A nanobody against a polymerase nucleotidyl transferase domain

The surface we are looking at belongs to a polymerase nucleotidyl transferase domain-containing protein from Synechococcales. The nanobody covers a mix of helices, strands and loops, with acidic side chains on the strands, exposed aromatic rings, and several arginines.

The target sequence: MTSIPPPLVTREALRAFTQRLVEHLAPQKVILFGSQARGRARWDSDADILVVMPFEGSSFEQRLTMLQVGASSFPVDLLLCRPEAAAQRYDWGDPFIREALDHGEVLHG

The starting nanobody: QVQLQESGGGLVQAGGSLRLSCAVSGITVSRVWIYWYRQAPGKQRELVAIIRSSGVLWYADSAKGRFTISRDNTKNTVYLQMDNLKPEDTAVYYCNAINDPDNYWGQGTQVTVSS

Predicted starting complex, target first:
């Protein structure tokens, strides 16, 4: 019988990723959501992470910088929002923002 | 300049199918989240489906099992396949691309489902 491979994403890895973001970028919030937060992740599931902080430029380009700073050894699907955009998307009913803010596991903030 | 152009709307009988296209220019479609909304006369705009840049999908309850969102990176286009259409699906359908702080909208395409 083949065993299930160990998870790519662990809480220790998430804390290390979060600590590096906090030390370099001082985000307001870092929140785990999706399958990892719900306890339904497969061994190869990505980490869905919402980061709320002010930044210059586009969220896409800033997200790339943030992934470099975090230096994760695991796959990350990172959602980066300014505080005002997070509030607006929440009010607008974005299901991913609402899931993260209402039911996510807070890693920082 | 980033532009979104919807197409593929039209008149269809209940039970029929349509495929909507959202052609994107000025930004690579796989680098943004694409949302499909619809708005019927006198109603608030309603979120229908999402494709995240990662490829993760989301559907409203009203769309689950009938609608399929997909992306063709070579054509820089997102599609909404709508099957088993109902009169309640009659609306203008909009695609929306978000690259905070930028929020891009298409002009919409009319879908009319006759009973």
């Amino acid at each position: 019988m083949t065993s299930i491979p160990p998870p790519l994403v662990t809480r220790e890895a998430l804390r290390a990723f979060t600590q590096r973001l906090v030390e370099h970028l001082a985000p307001q919030k870092v929140i785990l959501f999706g399958s990892q937060a719900r306890g339904r992740a497969r061994w190869d599931s990505d980490a869905d992470i919402l980061v709320v902080m002010p930044f210059e430029g586009s969220s896409f380009e800033q997200r790339l910088t943030m992934l470099q700073v975090g230096a994760s050894s695991f796959p990350v699907d990172l959602l980066l929002c300014r505080p005002e955009a997070a509030a607006q998307r929440y009010d607008w009913g974005d299901p991913f923002i609402r899931e993260a803010l209402d039911h996510g596991e807070v890693l920082h903030g | 300049q980033v532009q979104l152009q919807e197409s593929g709307g039209g008149l269809v009988q209940a039970g029929g199918s349509l495929r909507l296209s959202c052609a994107v220019s000025g930004i690579t479609v796989s680098r943004v989240w694409i949302y499909w909304y619809r708005q019927a006369p006198g109603k608030q705009r309603e979120l229908v489906a999402i494709i995240r840049s990662s490829g993760v999908l989301w559907y409203a309850d009203s769309a689950k099992g009938r609608f399929t969102i997909s992306r063709d990176n070579t054509k820089n286009t997102v599609y909404l396949q709508m099957d088993n259409l109902k009169p309640e699906d009659t609306a203008v359908y909009y695609c929306n691309a978000i690259n905070d702080p930028d929020n891009y909208w298409g002009q919409g395409t009319q879908v009319t489902v006759s009973s």

Residues are numbered sequentially along each chain, with no antibody numbering scheme. Every structure and outcome here is a model's prediction, plausible but untested by experiment. Each round mutates the current lead, which at first is the starting nanobody.

We begin in CDR2, with Arg52 to Phe. This arginine forms salt bridges with the target's Asp48 and Asp77 and rests against its Phe96. The mutation is predicted to weaken binding greatly. The model cannot place the variant reliably, so we have no new contacts to inspect. A ring might suit the target's Phe96, but it offers no charge to the aspartates, which is probably the greater cost.

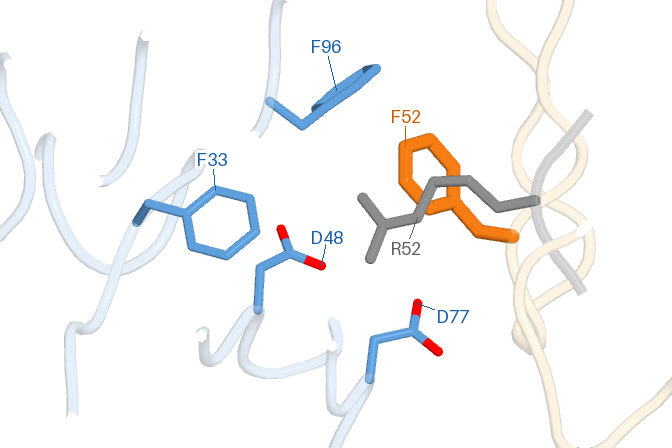
Arg52 to Phe near the target's Asp48, Asp77 and Phe96, with the old side chain gray, the new one orange and target residues blue. Only one of the repeated predictions is pictured each time, with dashes for its possible hydrogen bonds; the text counts only contacts that most of the models share.

Round two tries Arg52 to Gly, removing the side chain that reaches those same aspartates and Phe96. It comes out behind in the prediction, again with an uncertain placement. Since a large neutral residue and a tiny one both lose, the missing positive charge is the likely common cause.

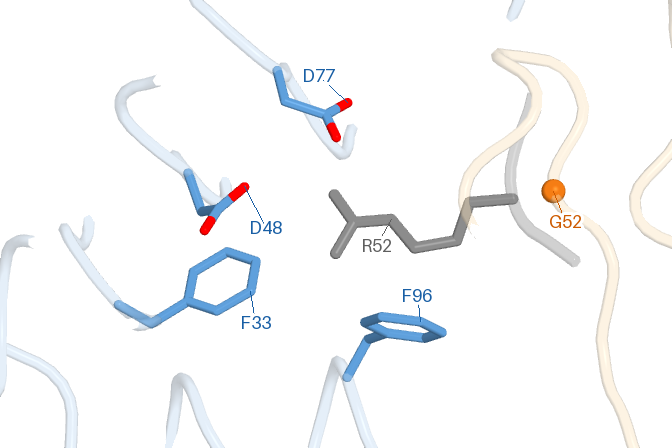
Arg52 to Gly, with the target's Phe33, Asp48, Asp77 and Phe96.

Round three pairs Ser54 to Ala with Trp58 to Gln. The serine hydrogen-bonds to the target's Asp77, while the tryptophan lies over its Pro95 and Phe96. This variant is predicted to bind much worse, and its position on the target is unresolved. It gives up both a hydroxyl and a broad nonpolar face, and either loss could be responsible.

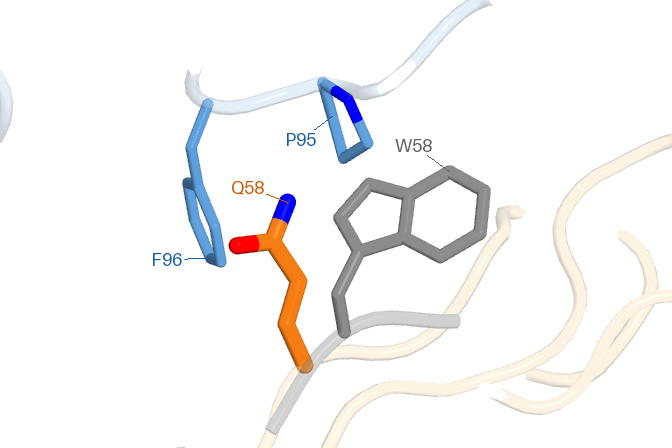
Trp58 to Gln beside the target's Pro95 and Phe96.

Next come Ile50 to Lys and, in CDR3, Asp100 to Phe. The isoleucine touches the target's Pro95 and Phe96. The aspartate forms a salt bridge with the target's Arg82 and hydrogen-bonds to that residue's backbone and to Ser59. The modelled interface deteriorates sharply, leaving no trustworthy arrangement. Putting a charge against a nonpolar patch and taking one away from an arginine are both plausible causes.

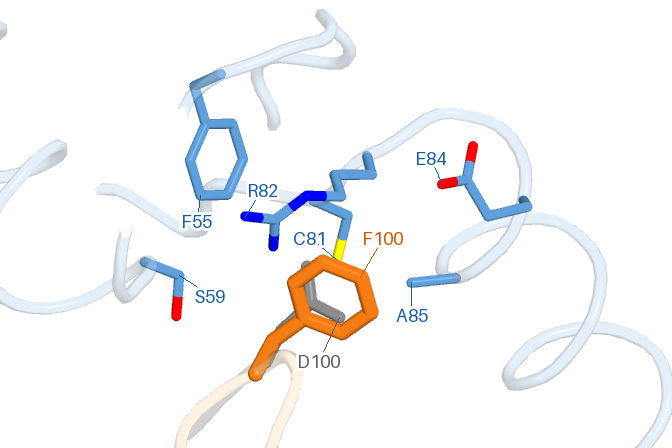
Asp100 to Phe, laid onto the earlier design's pose, near the target's Phe55, Ser59 and Arg82.

Round five combines Ile98 to Leu with Asp100 to Asn. Ile98 leans on the target's Arg89, and Asp100 holds its Ser59 and Arg82. The prediction is essentially level, so the current lead stays. Yet the nanobody shifts: Leu98 meets the target's Leu79, and the backbone of Asn100 hydrogen-bonds to its Arg89. The binder's Ser54, Asn99 and Pro101 lose contacts, while its Ile27 reaches the target's Phe60 and its Asp102 takes over the salt bridge to Arg82. That substitute acid may explain why neutralizing position 100 is tolerated here.

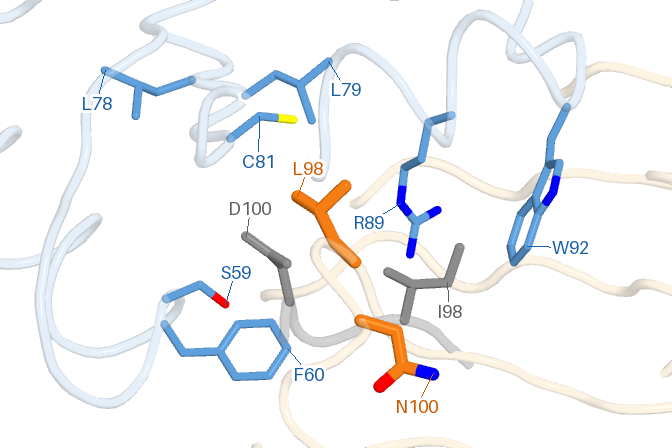
Ile98 to Leu and Asp100 to Asn, with the target's Ser59, Phe60, Leu79 and Arg89.

In round six we have Tyr35 to Gln and Arg52 to Tyr. Tyr35, in CDR1, hydrogen-bonds to the target's Arg89 and Asp94 and also lies against Asp94; Arg52 bridges to the target's Asp48 and Asp77. The pair comes out far behind in the prediction, with no dependable docking. Losing the arginine could account for this, so we learn little about glutamine at 35.

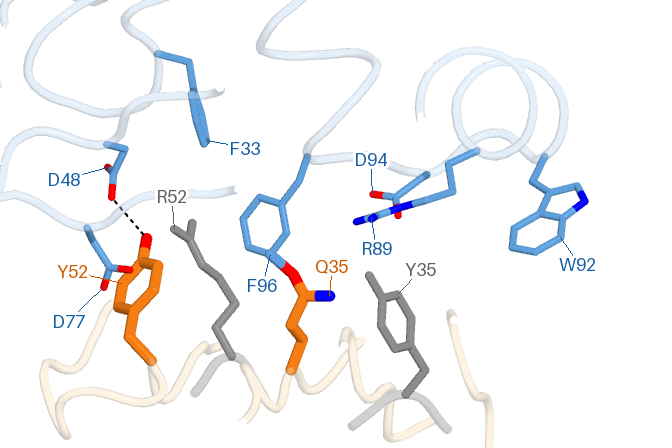
Tyr35 to Gln and Arg52 to Tyr among the target's Asp48, Asp77, Arg89 and Asp94.

Round seven takes Arg52 to Thr and Trp58 to Tyr. Both original residues touch the target's Phe96, with the arginine also engaging its aspartates and the tryptophan its Pro95. The variant is predicted to bind worse, and its orientation is unclear. Tyrosine keeps an aromatic face, but we cannot judge it separately from another loss of charge at 52.

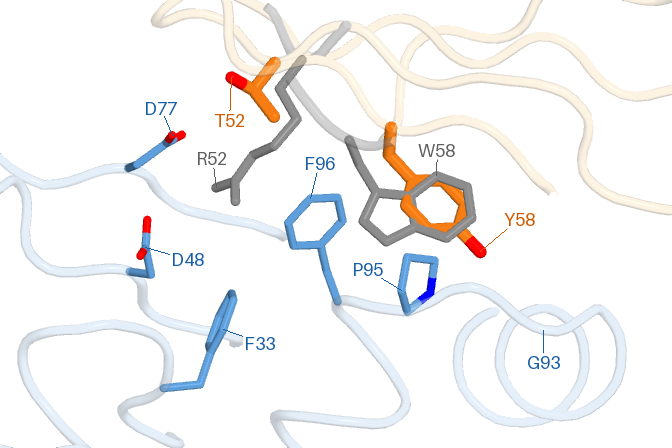
Arg52 to Thr and Trp58 to Tyr near the target's Asp48, Asp77, Pro95 and Phe96.

Round eight brings Tyr35 to Arg and Asn99 to Tyr. Tyr35 links the target's Arg89 and Asp94, and Asn99 hydrogen-bonds to the backbone of the target's Phe60. Predicted binding weakens greatly, and no reliable complex emerges. An arginine at 35 could pair with the target's Asp94, but it may also be repelled by Arg89. The added bulk at 99 is another suspect.

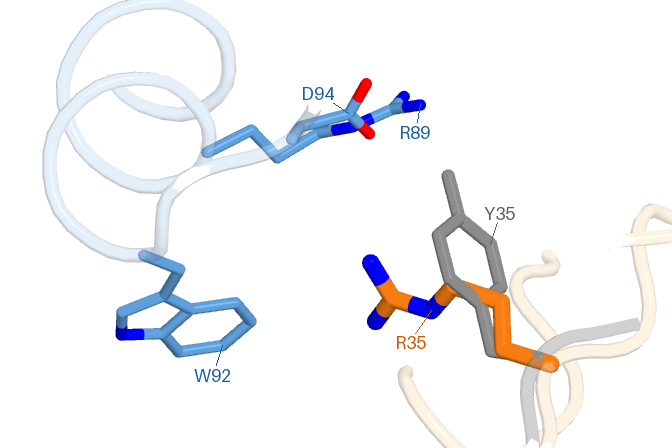
Tyr35 to Arg, with the target's Arg89, Trp92 and Asp94.

Round nine joins Tyr35 to Arg with Asp100 to Arg, replacing the partner of the target's Arg89 and Asp94 and the partner of its Ser59 and Arg82. This design falls far behind in the prediction, and the model cannot settle where it sits. Both mutations bring positive charge toward target arginines, so repulsion is a reasonable guess.

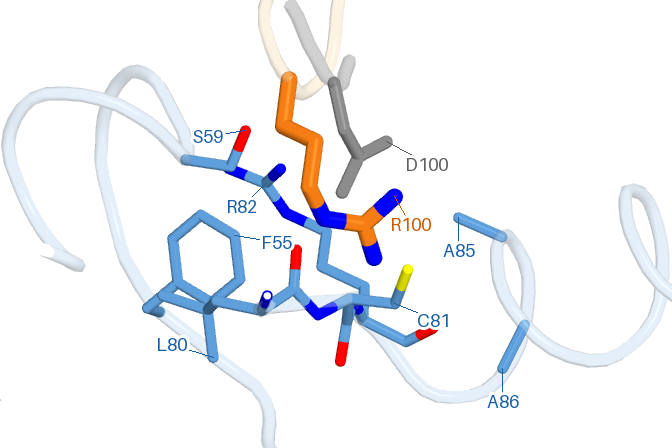
Asp100 to Arg, laid onto the earlier design's pose, near the target's Ser59, Cys81 and Arg82.

Round ten is a single mutation in CDR3, Asn103 to Trp. The asparagine only grazes the target's Arg89. The modelled interface improves, and this variant becomes the current lead. The tryptophan lies against the target's Gln88, Arg89 and Trp92. Its broad ring probably helps by covering a helical surface that the small asparagine leaves mostly unused.

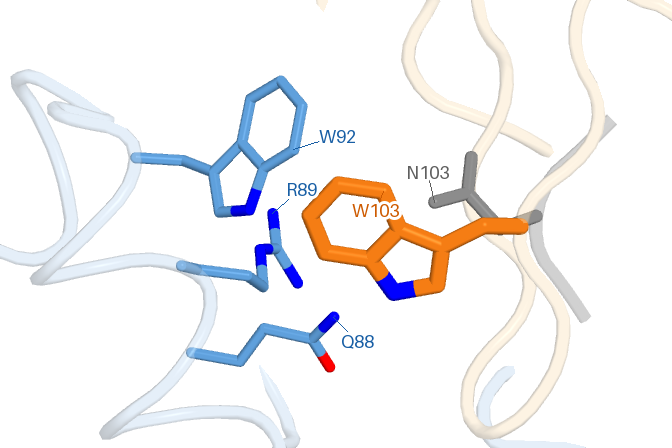
Asn103 to Trp alongside the target's Gln88, Arg89 and Trp92.

With Trp103 in place, round eleven makes Arg31 to Glu and Asp100 to Glu. Arg31 touches the target's Phe60. Asp100 in this lead touches the target's Phe55, bonds to Ser59 through its backbone, and holds Arg82 by hydrogen bonds and a salt bridge. The pair is predicted to strengthen binding greatly, and both mutations are carried forward. Glu31 still touches the target's Phe60. Glu100 keeps hold of the target's Ser59 and Arg82, fits against Cys81 and Ala85, and adds a salt bridge to Arg89. The longer reach of glutamate is an attractive explanation, but removing positive charge at 31 may contribute too.

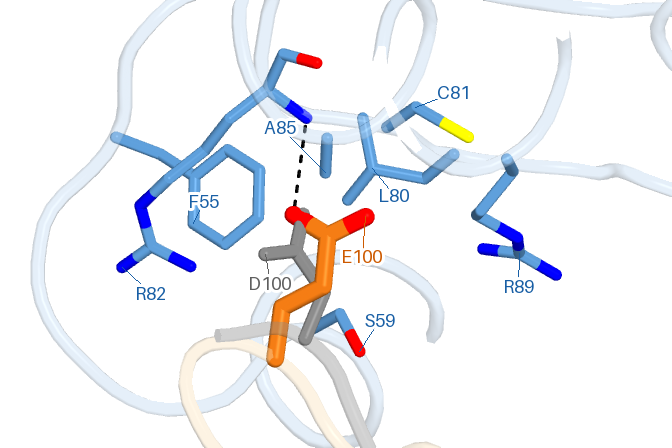
Asp100 to Glu, with the target's Ser59, Cys81, Arg82, Ala85 and Arg89.

Round twelve returns to CDR2 with Ile50 to Leu and Ser54 to Pro. The isoleucine contacts the target's Pro95 and Phe96, and the serine hydrogen-bonds to its Asp77. The result is predicted to bind much worse. Leu50 keeps the same neighbors, whereas Pro54 makes no lasting contact. That points toward the missing hydroxyl or a constrained loop, although a poorer fit by leucine remains possible.

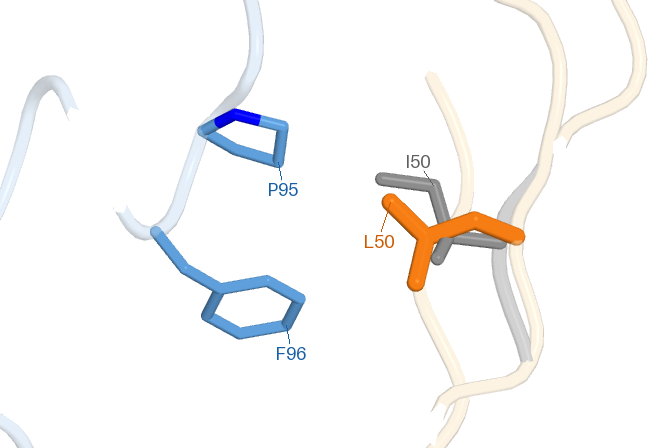
Ile50 to Leu against the target's Pro95 and Phe96.

Round thirteen tests Glu100 to Gln alone. The glutamate bridges to the target's Arg82 and Arg89 and contacts its Ser59, Cys81 and Ala85. The modelled interface deteriorates badly. Gln100 merely brushes the target's Arg82, and the nanobody moves. The binder's Ile27, Glu31 and Trp33 gain contacts, but its Tyr35 loses the bond to the target's Arg89, Val56 leaves Phe96, and Asn99 releases the Phe60 backbone. Glutamine is nearly the same shape as glutamate, so charge probably matters here. Unlike in round five, no other acid steps in at the target's Arg82.

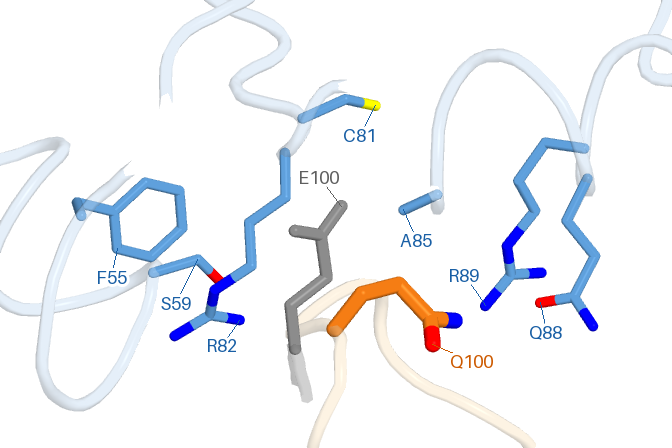
Glu100 to Gln among the target's Ser59, Arg82, Ala85 and Arg89.

Round fourteen is Tyr35 to Asp, at the residue that hydrogen-bonds to the target's Arg89 and Asp94. It comes out far behind in the prediction. Asp35 finds no consistent partner, and although the binder's Asn99 now touches the target's Phe60, Glu100 loses its salt bridge to Arg89. Aspartate is probably too short to replace tyrosine, and its charge may be unwelcome near the target's Asp94.

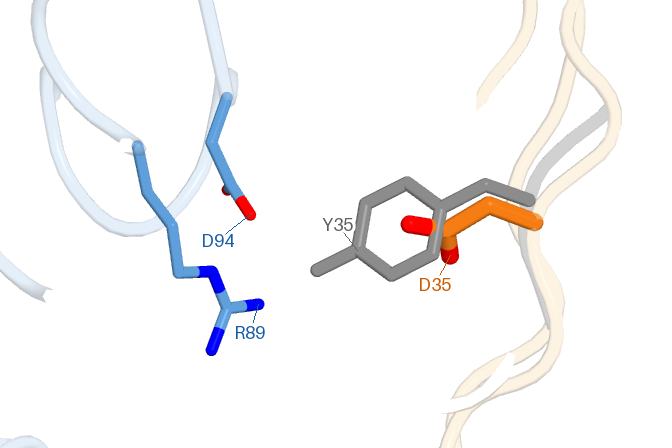
Tyr35 to Asp, with the target's Arg89 and Asp94.

Round fifteen makes Glu31 to Tyr and Trp33 to Asp, both in CDR1. The glutamate touches the target's Phe60, and the tryptophan rests on its Leu79 and Phe96. This variant is predicted to bind better and takes over as the current lead. Tyr31 lies against the target's Phe60 and gains a hydrogen bond from its own backbone to Arg63. Asp33 only skims the target's Leu79 and Arg89. Aromatic contact at 31 may help, but the contacts do not explain why giving up the tryptophan is tolerated, and neither mutation is tested alone.

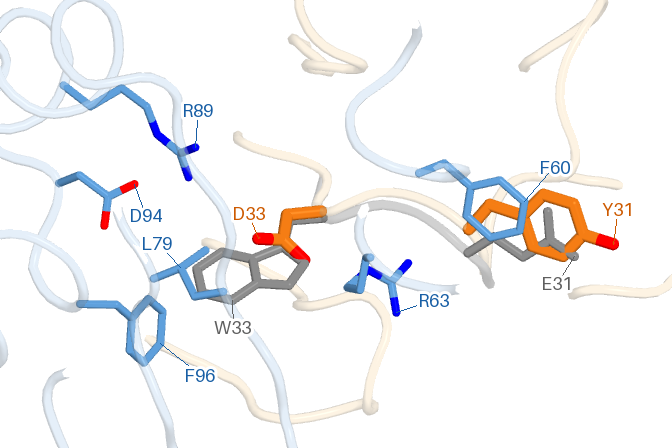
Glu31 to Tyr and Trp33 to Asp near the target's Phe60, Arg63, Leu79 and Phe96.

Round sixteen tries Asn99 to Tyr by itself. In this lead, the asparagine hydrogen-bonds to the target's Ser59 and to the backbone of Ser59 and Phe60. The mutation is predicted to weaken binding substantially. Tyr99 rests against the target's Ser58 instead. The binder's Tyr31 also loses its bond to the target's Arg63, and Glu100 loses its Phe55 contact and its backbone pairing with Ser59. A compact amide seems to fit where a bulky ring unsettles its neighbors, which may also bear on round eight.

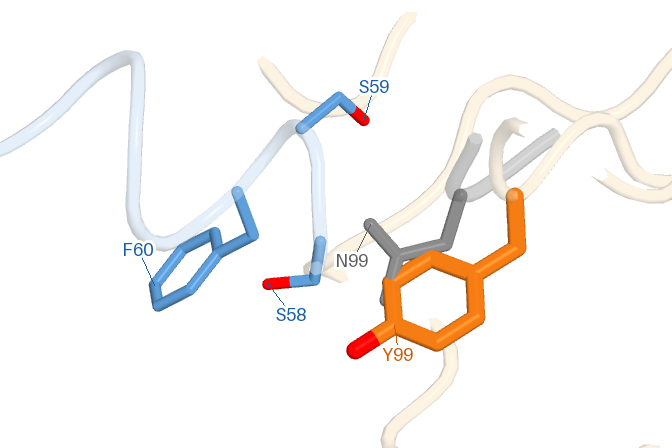
Asn99 to Tyr beside the target's Ser58, Ser59 and Phe60.

The best design overall is therefore the one from round fifteen. It carries Arg31 to Tyr, Trp33 to Asp, Asp100 to Glu and Asn103 to Trp. It comes out far ahead of the starting nanobody in the prediction, and its interface is modelled with confidence.

Its sequence: QVQLQESGGGLVQAGGSLRLSCAVSGITVSYVDIYWYRQAPGKQRELVAIIRSSGVLWYADSAKGRFTISRDNTKNTVYLQMDNLKPEDTAVYYCNAINEPDWYWGQGTQVTVSS

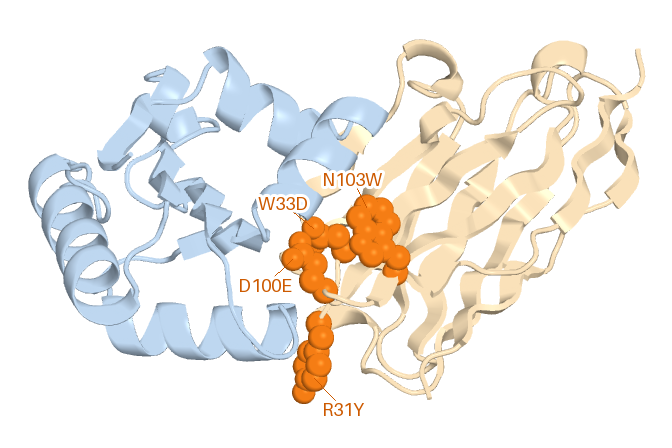
The whole final complex, with the target pale blue, the binder pale orange and the side chains that differ from the start as orange spheres.

So what does this target want? The predictions favor matching its charges locally: the binder's Arg52 facing the target's Asp48 and Asp77, and an acid, preferably Glu100, facing its Arg82. They favor the binder's Tyr35 between the target's Arg89 and Asp94, and the small amide of Asn99 against the backbone at the target's Ser59 and Phe60. They also favor a large aromatic side chain at 103, over the target's Gln88 and Arg89.

With less certainty, since the evidence comes from paired mutations, they favor keeping the binder's nonpolar Ile50 and Trp58 on the target's Pro95 and Phe96, a hydroxyl at 54 for its Asp77, and tyrosine at 31 beside its Phe60. Position 33 appears to need no large ring. The changes the predictions discourage are removing the positive charge at 52, leaving the target's Arg82 without an acidic partner, putting a charge at 35, and crowding position 99.